# Substitutions in a minibinder against bacterial pyruvate synthase

Target, bacterial pyruvate synthase (possibly one domain of it): MGKSQQEEAKAVECGYWHLWRYNPALEAEGKNPFTLDSKEPQWDKFDEFLKGEVRFASVLKSFPDQAAELFEAAKANAQWRYNNYRRLARQQWGVDPDAASAE

Starting binder: GPSPKAREIMRRFRRDARRIVRSFRERRRAQGGYLSSEDSLELHRRVDDAFFALIDEYDSEISDLEFLQAFQEYTASLGSIMMQV

Predicted starting complex, target first:
């Protein structure tokens, strides 16, 4: 069974998932069509979110040091994705490179 | 490196992920190029469900360590998957 709406909200809040949209109508207006809809993640909740899954609780008991390394790596990957989405959302759209460099 | 079973899980997951990406590219085309915030939520849900459905399929056939290896590779692959849509 998939995640409940409350668990999906937690996935977004902690940074496990990132919400975005793409609207080509903005591109027609000369604006960036990509929007990052999720707020900056509460990264301190990331580990708690993963630990709520039964399989991760088992792993923490069996391999606590390796589980800690996994959680750190998974968080770093999620942070990398968030930062990449931030770059996409902050990208200037429709700016003429020649006009911009003339400044 | 990842065990043979963790690599097998990820090989199968990547096949499923390509199918999911194709479905969302078709949806995007049908919507005039638009994808909503709810579409991105559904994309995350489907991809996550696909991975954990494979984990459930293997069940006790994979160790906790093999699960960790597969999950690490899964999370590392998400950026690439999302960018393909």
């Amino acid at each position: 069974m998939g995640k409940s709406q409350q668990e999906e909200a937690k996935a977004v809040e902690c940074g496990y998932w990132h919400l975005w949209r793409y609207n080509p109508a903005l591109e027609a207006e000369g604006k960036n069509p990509f929007t990052l809809d999720s707020k900056e993640p509460q990264w301190d909740k990331f580990d708690e979110f993963l630990k709520g899954e039964v399989r991760f609780a088992s792993v923490l008991k069996s391999f606590p040091d390796q589980a800690a390394e996994l959680f750190e790596a998974a968080k770093a990957n999620a942070q990398w994705r968030y930062n990449n989405y931030r770059r996409l959302a902050r990208q200037q759209w429709g700016v003429d490179p020649d006009a911009a460099s003339a400044e | 490196g990842p065990s043979p079973k963790a690599r097998e899980i990820m090989r199968r997951f990547r096949r499923d992920a390509r199918r999911i990406v194709r479905s969302f590219r078709e949806r995007r085309r049908a919507q005039g190029g638009y994808l909503s915030s709810e579409d991105s939520l559904e994309l995350h849900r489907r991809v996550d469900d696909a991975f954990f459905a494979l984990i459930d399929e293997y069940d006790s056939e994979i160790s906790d360590l093999e699960f960790l290896q597969a999950f690490q590779e899964y999370t590392a692959s998400l950026g690439s998957i999302m960018m393909q849509v």

Every structure and binding outcome here is a computed prediction, not a measurement.

Trial 1. With R28L + S37Y + D48L + A76H in the binder, predicted binding is much weaker. Beforehand, binder D48 forms a salt bridge with target K3 and a hydrogen bond with target Y16, while binder R28 and S37 rest against target Y22 and D37. The variant cannot be placed on the target reliably, so its contacts are unknown. Leucine cannot make the polar bonds of D48, a plausible but unisolated cause.

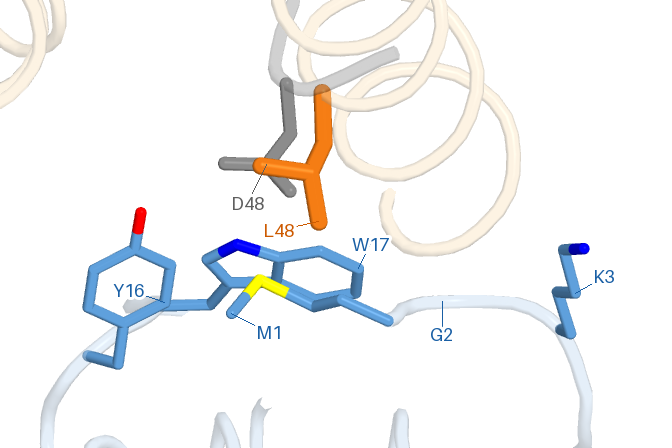
Binder D48L, with the old side chain gray, the new one orange, and target M1, G2, K3, Y16 and W17 blue. Each close-up shows one of several predicted models, with close polar atoms joined by dashes; a bond that most other predictions lack is treated as absent in the text.

Trial 2. L41I, in helix 2, is computed to be unfavorable. Isoleucine meets target W17 and L19 as leucine does, but binder S37 loses contact with target D37. Branching nearer the backbone may fit this hydrophobic patch less well.

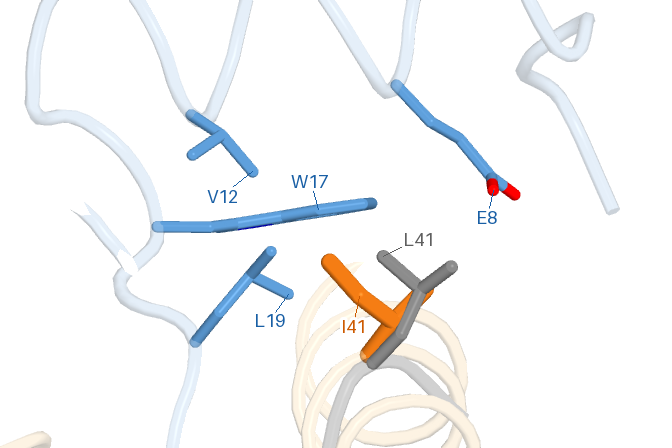
Binder L41I with target E8, V12, W17 and L19.

Trial 3. D64Y, in helix 3, leaves predicted affinity about the same. Tyrosine gives up aspartate's salt bridge to target R55 and hydrogen bonds to target S58 and S62, but still lies along that helix. Binder D56 now pairs with target R55, which may compensate.

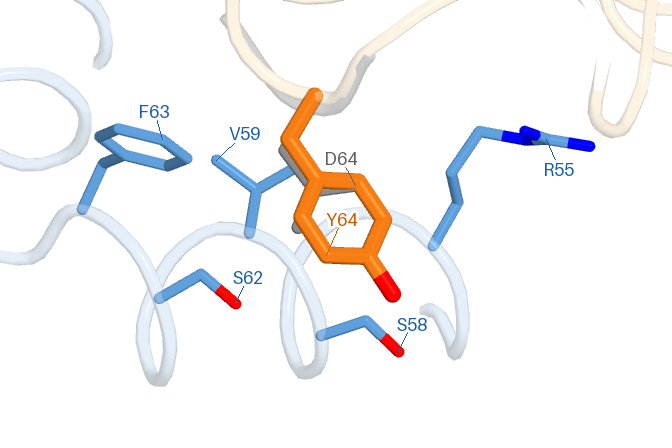
Binder D64Y with target R55, S58, V59, S62 and F63.

Trial 4. With L41Y, predicted affinity falls. Tyrosine keeps the contacts with target W17 and L19 and adds a hydrogen bond to target E8, while binder T75 loses a backbone hydrogen bond with target R81. These changes do not clearly explain the result. The starting sequence remains the best design so far.

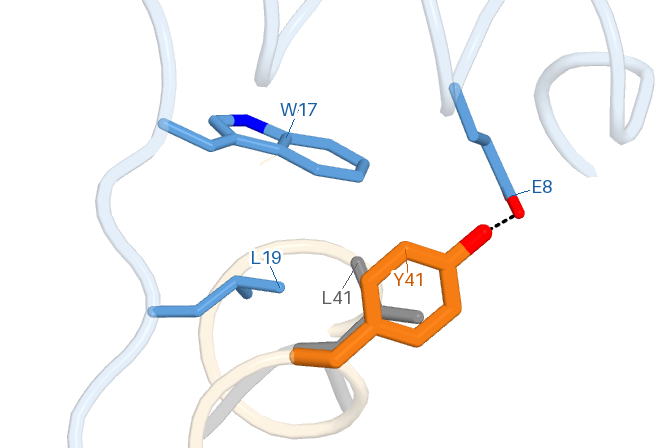
Binder L41Y beside target E8, W17 and L19.

Trial 5. The F52W variant is predicted to bind more tightly. From helix 2, phenylalanine reaches only target F56, whereas tryptophan also covers target E53 and R55. Binder D59 gains a salt bridge to target R55 as well. The broader ring probably fills this site better, outweighing some packing lost elsewhere. This becomes the best design so far.

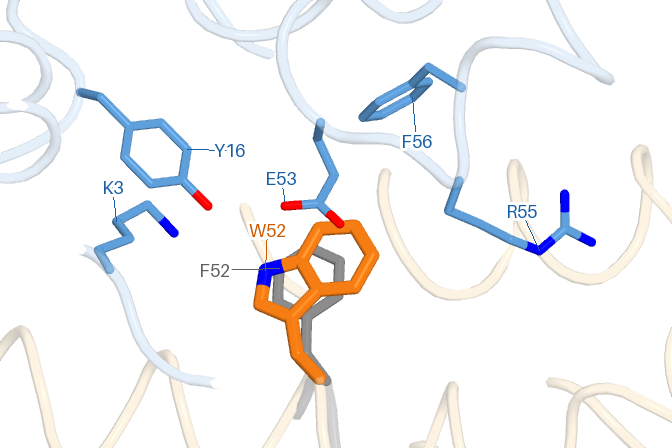
Binder F52W with target K3, Y16, E53, R55 and F56.

Trial 6. Binder F71W, in helix 3, is computed to be neutral and is not kept. Tryptophan retains target L50, F56 and L70 and extends to target F71 and A74. Losses elsewhere, including the hydrogen bond from binder D48 to target Y16, may offset the added hydrophobic contact.

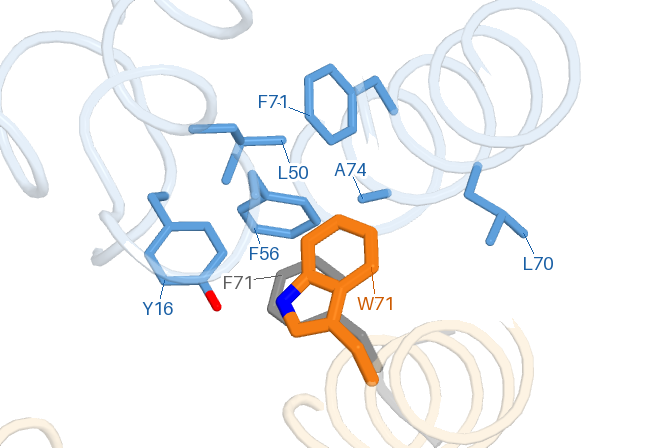
Binder F71W among target Y16, L50, F56, L70, F71 and A74.

Trial 7. For S40A + H44E + W52Y + F67Y, predicted affinity decreases. Binder A40 lacks the hydroxyl that bonds to the backbone of target W20, Y52 only grazes the surface tryptophan covers, and Y67 no longer reaches target V59. Together these losses seem to outweigh a new salt bridge between binder E44 and target R81.

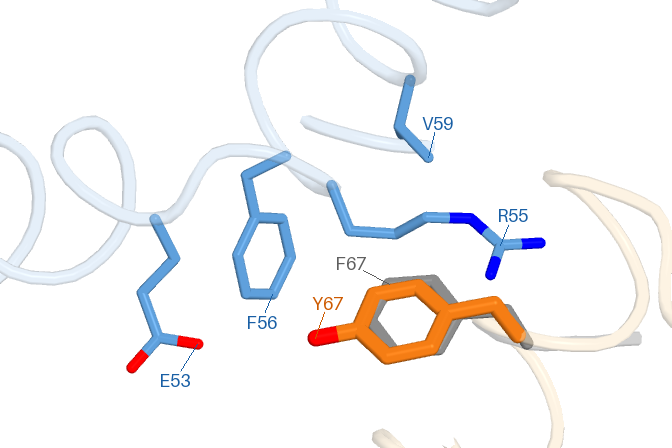
Binder F67Y with target E53, R55, F56 and V59.

Trial 8. R28K + L35V + F67M + L68W is predicted to bind more weakly. Binder V35 preserves the backbone hydrogen bond with target Y22, but K28 loses arginine's contact with that residue. In helix 3, both M67 and W68 lose target V59, and binder D64 no longer pairs with target R55. Poorer hydrophobic coverage may contribute, though no substitution is tested alone.

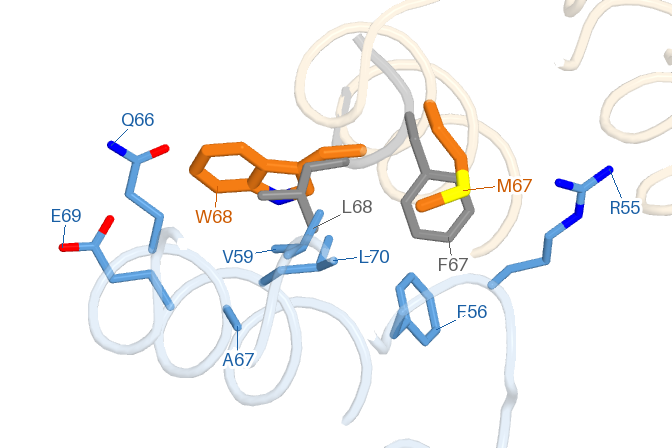
Binder L68W + F67M with target R55, F56, V59, Q66, A67, E69 and L70.

Trial 9. With M82F, predicted binding is essentially unchanged, and methionine stays. At this end of helix 3, either side chain only brushes target Y85, so the ring apparently has little to gain.

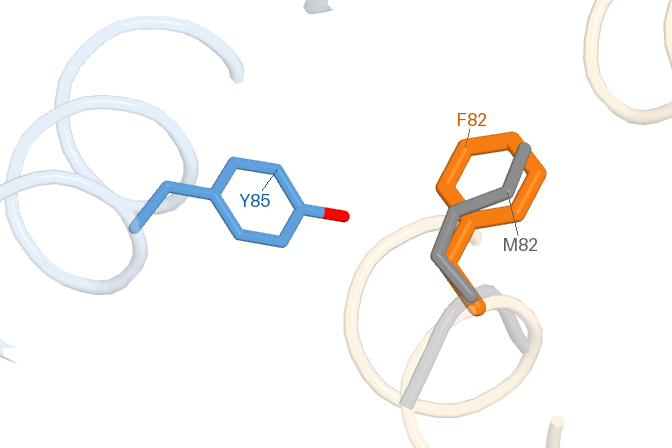
Binder M82F near target Y85.

Trial 10. G33T makes predicted binding weaker. Glycine, in the loop before helix 2, skims target Y22 and P24, while threonine sits against P24. That added contact does not explain the decline; the loop may need a backbone shape that glycine adopts more easily.

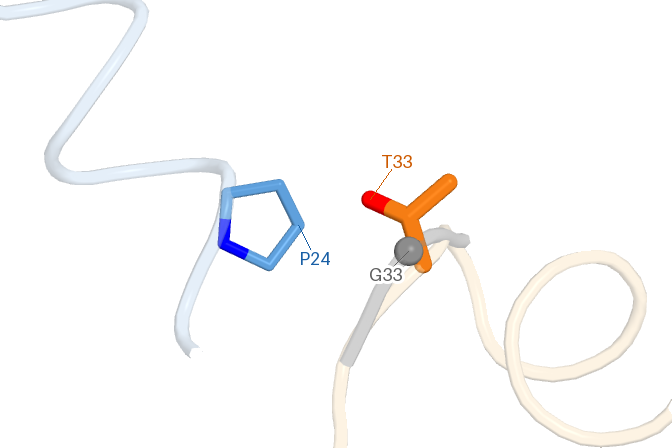
Binder G33T beside target P24.

Trial 11. After S63D, predicted affinity holds steady, and the substitution is dropped. In the loop before helix 3, serine and aspartate both have only marginal contact with target R55, and the new charge forms no salt bridge.

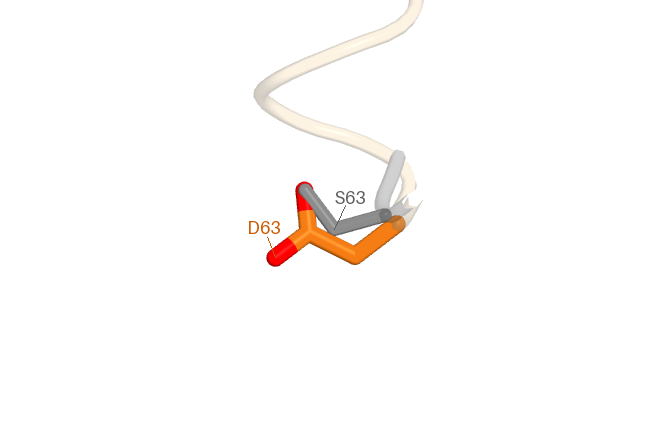
Binder S63D, with no target residue close enough to be drawn.

Trial 12. D59G, in helix 2, is computed to be neutral, so aspartate stays. Its salt bridge to target R55 disappears, but binder I55 now touches that arginine and binder S63 makes a backbone hydrogen bond with it. The bridge therefore appears replaceable.

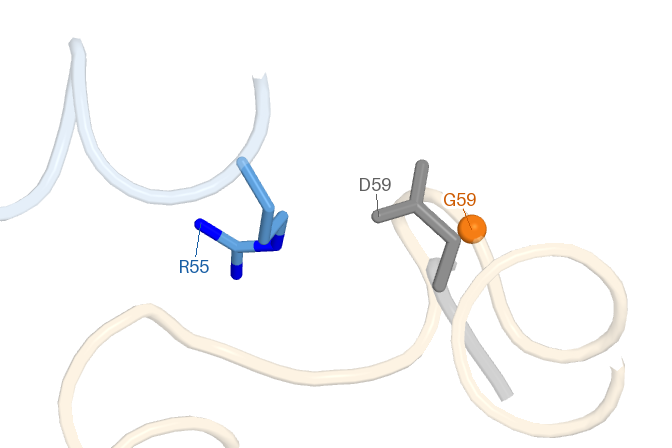
Binder D59G near target R55.

Trial 13. With S37A + L43I + A76V + M83I, predicted affinity falls. Binder A37 cannot keep serine's hydrogen bond to target D37, and I83 loses methionine's contact with target L88. Binder I43 settles against target W20, while V76 remains peripheral. Either loss could matter, as could a broken hydrogen bond between binder D48 and target Y16.

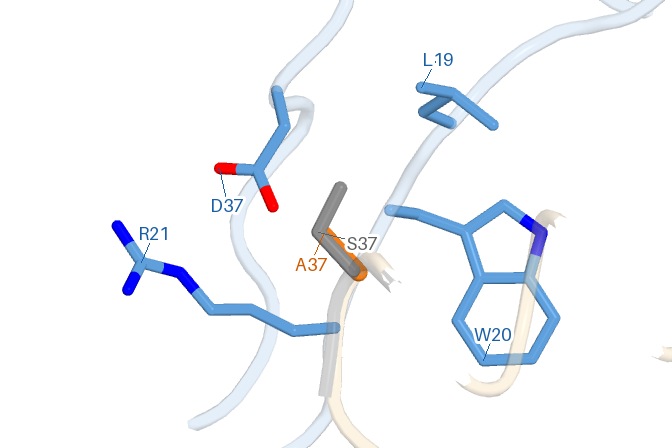
Binder S37A with target L19, W20, R21 and D37.

Trial 14. D59N + L68F + F71N + G79D is computed to be strongly unfavorable. Binder N71 bonds to target Y16 but gives up target L50 and L70, and N59 loses the salt bridge to target R55. Binder F68 and D79 find new contacts, yet packing around target W20 and Y22 loosens. Since removing the D59 bridge is tolerated in trial 12, a small polar residue in the hydrophobic site at binder position 71 is a likelier, though unproven, cause.

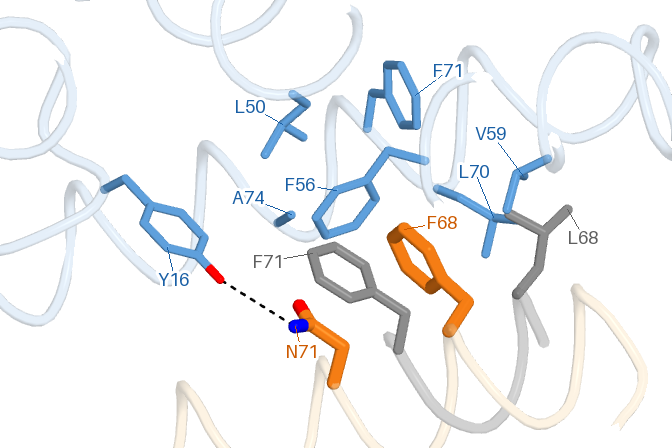
Binder L68F + F71N among target Y16, L50, F56, V59, L70, F71 and A74.

Trial 15. With L68M + T75D, both in helix 3, predicted affinity rises. Flexible methionine keeps target V59, Q66 and L70 and also reaches target F63. Aspartate stays against target A74 and trades a backbone hydrogen bond with target R81 for a hydrogen bond to target N77. Either could help, and both enter the best design so far.

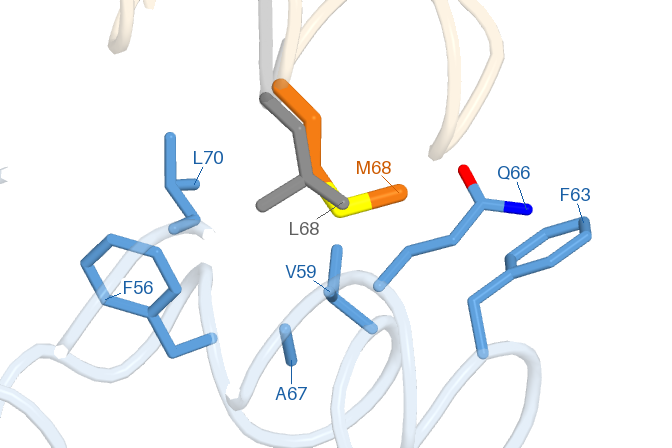
Binder L68M with target F56, V59, F63, Q66, A67 and L70.

Trial 16. L41Y + L43H + D56R + Q72R makes predicted binding stronger, and all four are carried forward. Binder Y41 adds a hydrogen bond to target E8, and the long R56 side chain bonds to the backbone of target M1. Binder R72 lies against target L70 as glutamine does, while H43 has no lasting target contact. Because L41Y alone is unfavorable in trial 4, the gain may come from its companions or depend on the changed background.

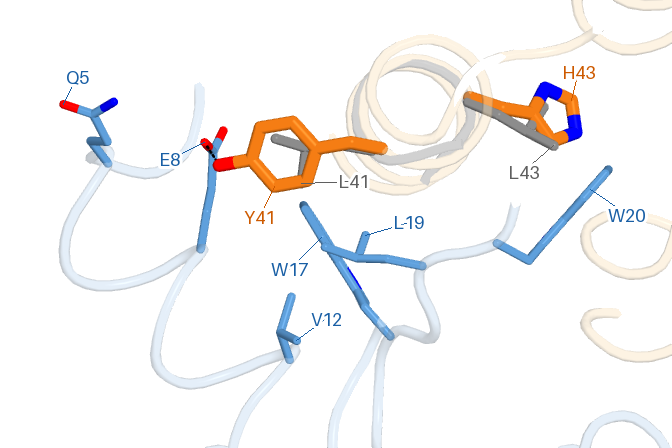
Binder L41Y + L43H with target Q5, E8, V12, W17, L19 and W20.

Trial 17. The reversions Y41L + D75T leave predicted affinity about level and are not adopted. Hydrogen bonds to target E8 and Y16 disappear, but packing against target W17, L19 and A74 persists, and binder F71 regains target L50. This suggests that the gains in trials 15 and 16 owe more to the other substitutions, although the reversions could cancel each other.

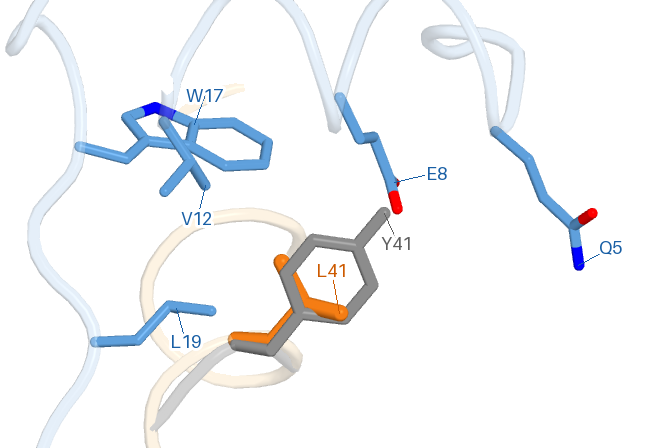
Binder Y41L with target Q5, E8, V12, W17 and L19.

Trial 18. R28K + S37A + I55K + R56Y is predicted to bind far more weakly. Binder K28 still meets target Y22, but A37 and Y56 lose the hydrogen bonds to target D37 and M1. Binder K55 leaves target R55, possibly through charge repulsion. The bonds from binder H44 to target H18 and from binder R45 to target E8 also break, suggesting disruption along helix 2 that cannot be assigned to one substitution.

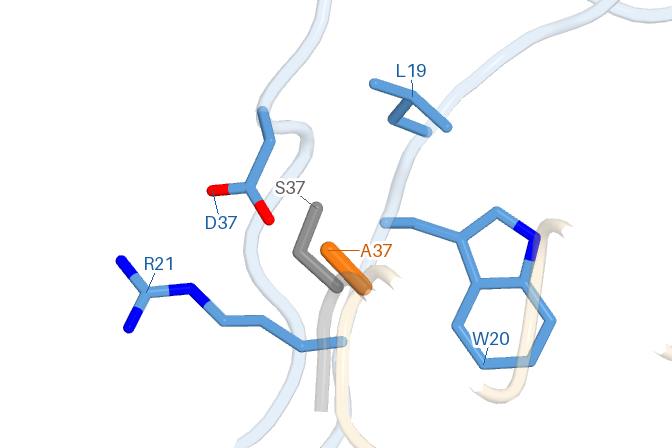
Binder S37A beside target L19, W20, R21 and D37.

The overall best design comes from trial 16. It carries L41Y + L43H + F52W + D56R + L68M + Q72R + T75D, has a confidently modelled interface, and is predicted to bind much more tightly than the start.

Final binder: GPSPKAREIMRRFRRDARRIVRSFRERRRAQGGYLSSEDSYEHHRRVDDAFWALIREYDSEISDLEFMQAFREYDASLGSIMMQV

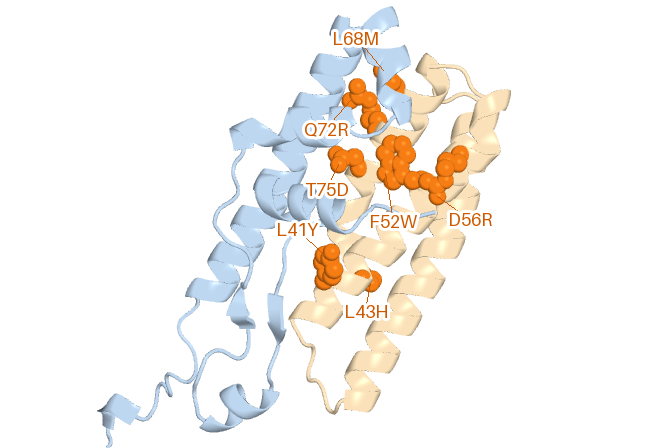
The final complex, with the target pale blue, the binder pale orange, and side chains that differ from the start as orange spheres.

The predictions favor a binder that covers target F56, V59, F63 and L70 with hydrophobic side chains: tryptophan at binder position 52, phenylalanine at 67, methionine at 68 and an aromatic ring at 71. Only F52W improves predicted binding as a lone substitution; the other gains belong to combinations. Against target W17 and L19, binder position 41 suits leucine or, in the final background, tyrosine.

Around this core, the favored designs keep polar bonds from binder S37 to target D37, from binder L35, S40 and H44 to the target backbone at Y22, W20 and H18, and from binder R45 and D48 to the opposite charges of target E8 and K3. Arginine at binder position 56 adds reach to target M1, while binder positions 59, 63, 64 and 82 tolerate the single substitutions tried. The predictions disfavor threonine at binder position 33 and isoleucine at 41. On the less direct evidence of combined substitutions, they also disfavor removing the polar bonds at 37, 40 and 48, uncovering target V59, or placing asparagine at binder position 71 or lysine at 55.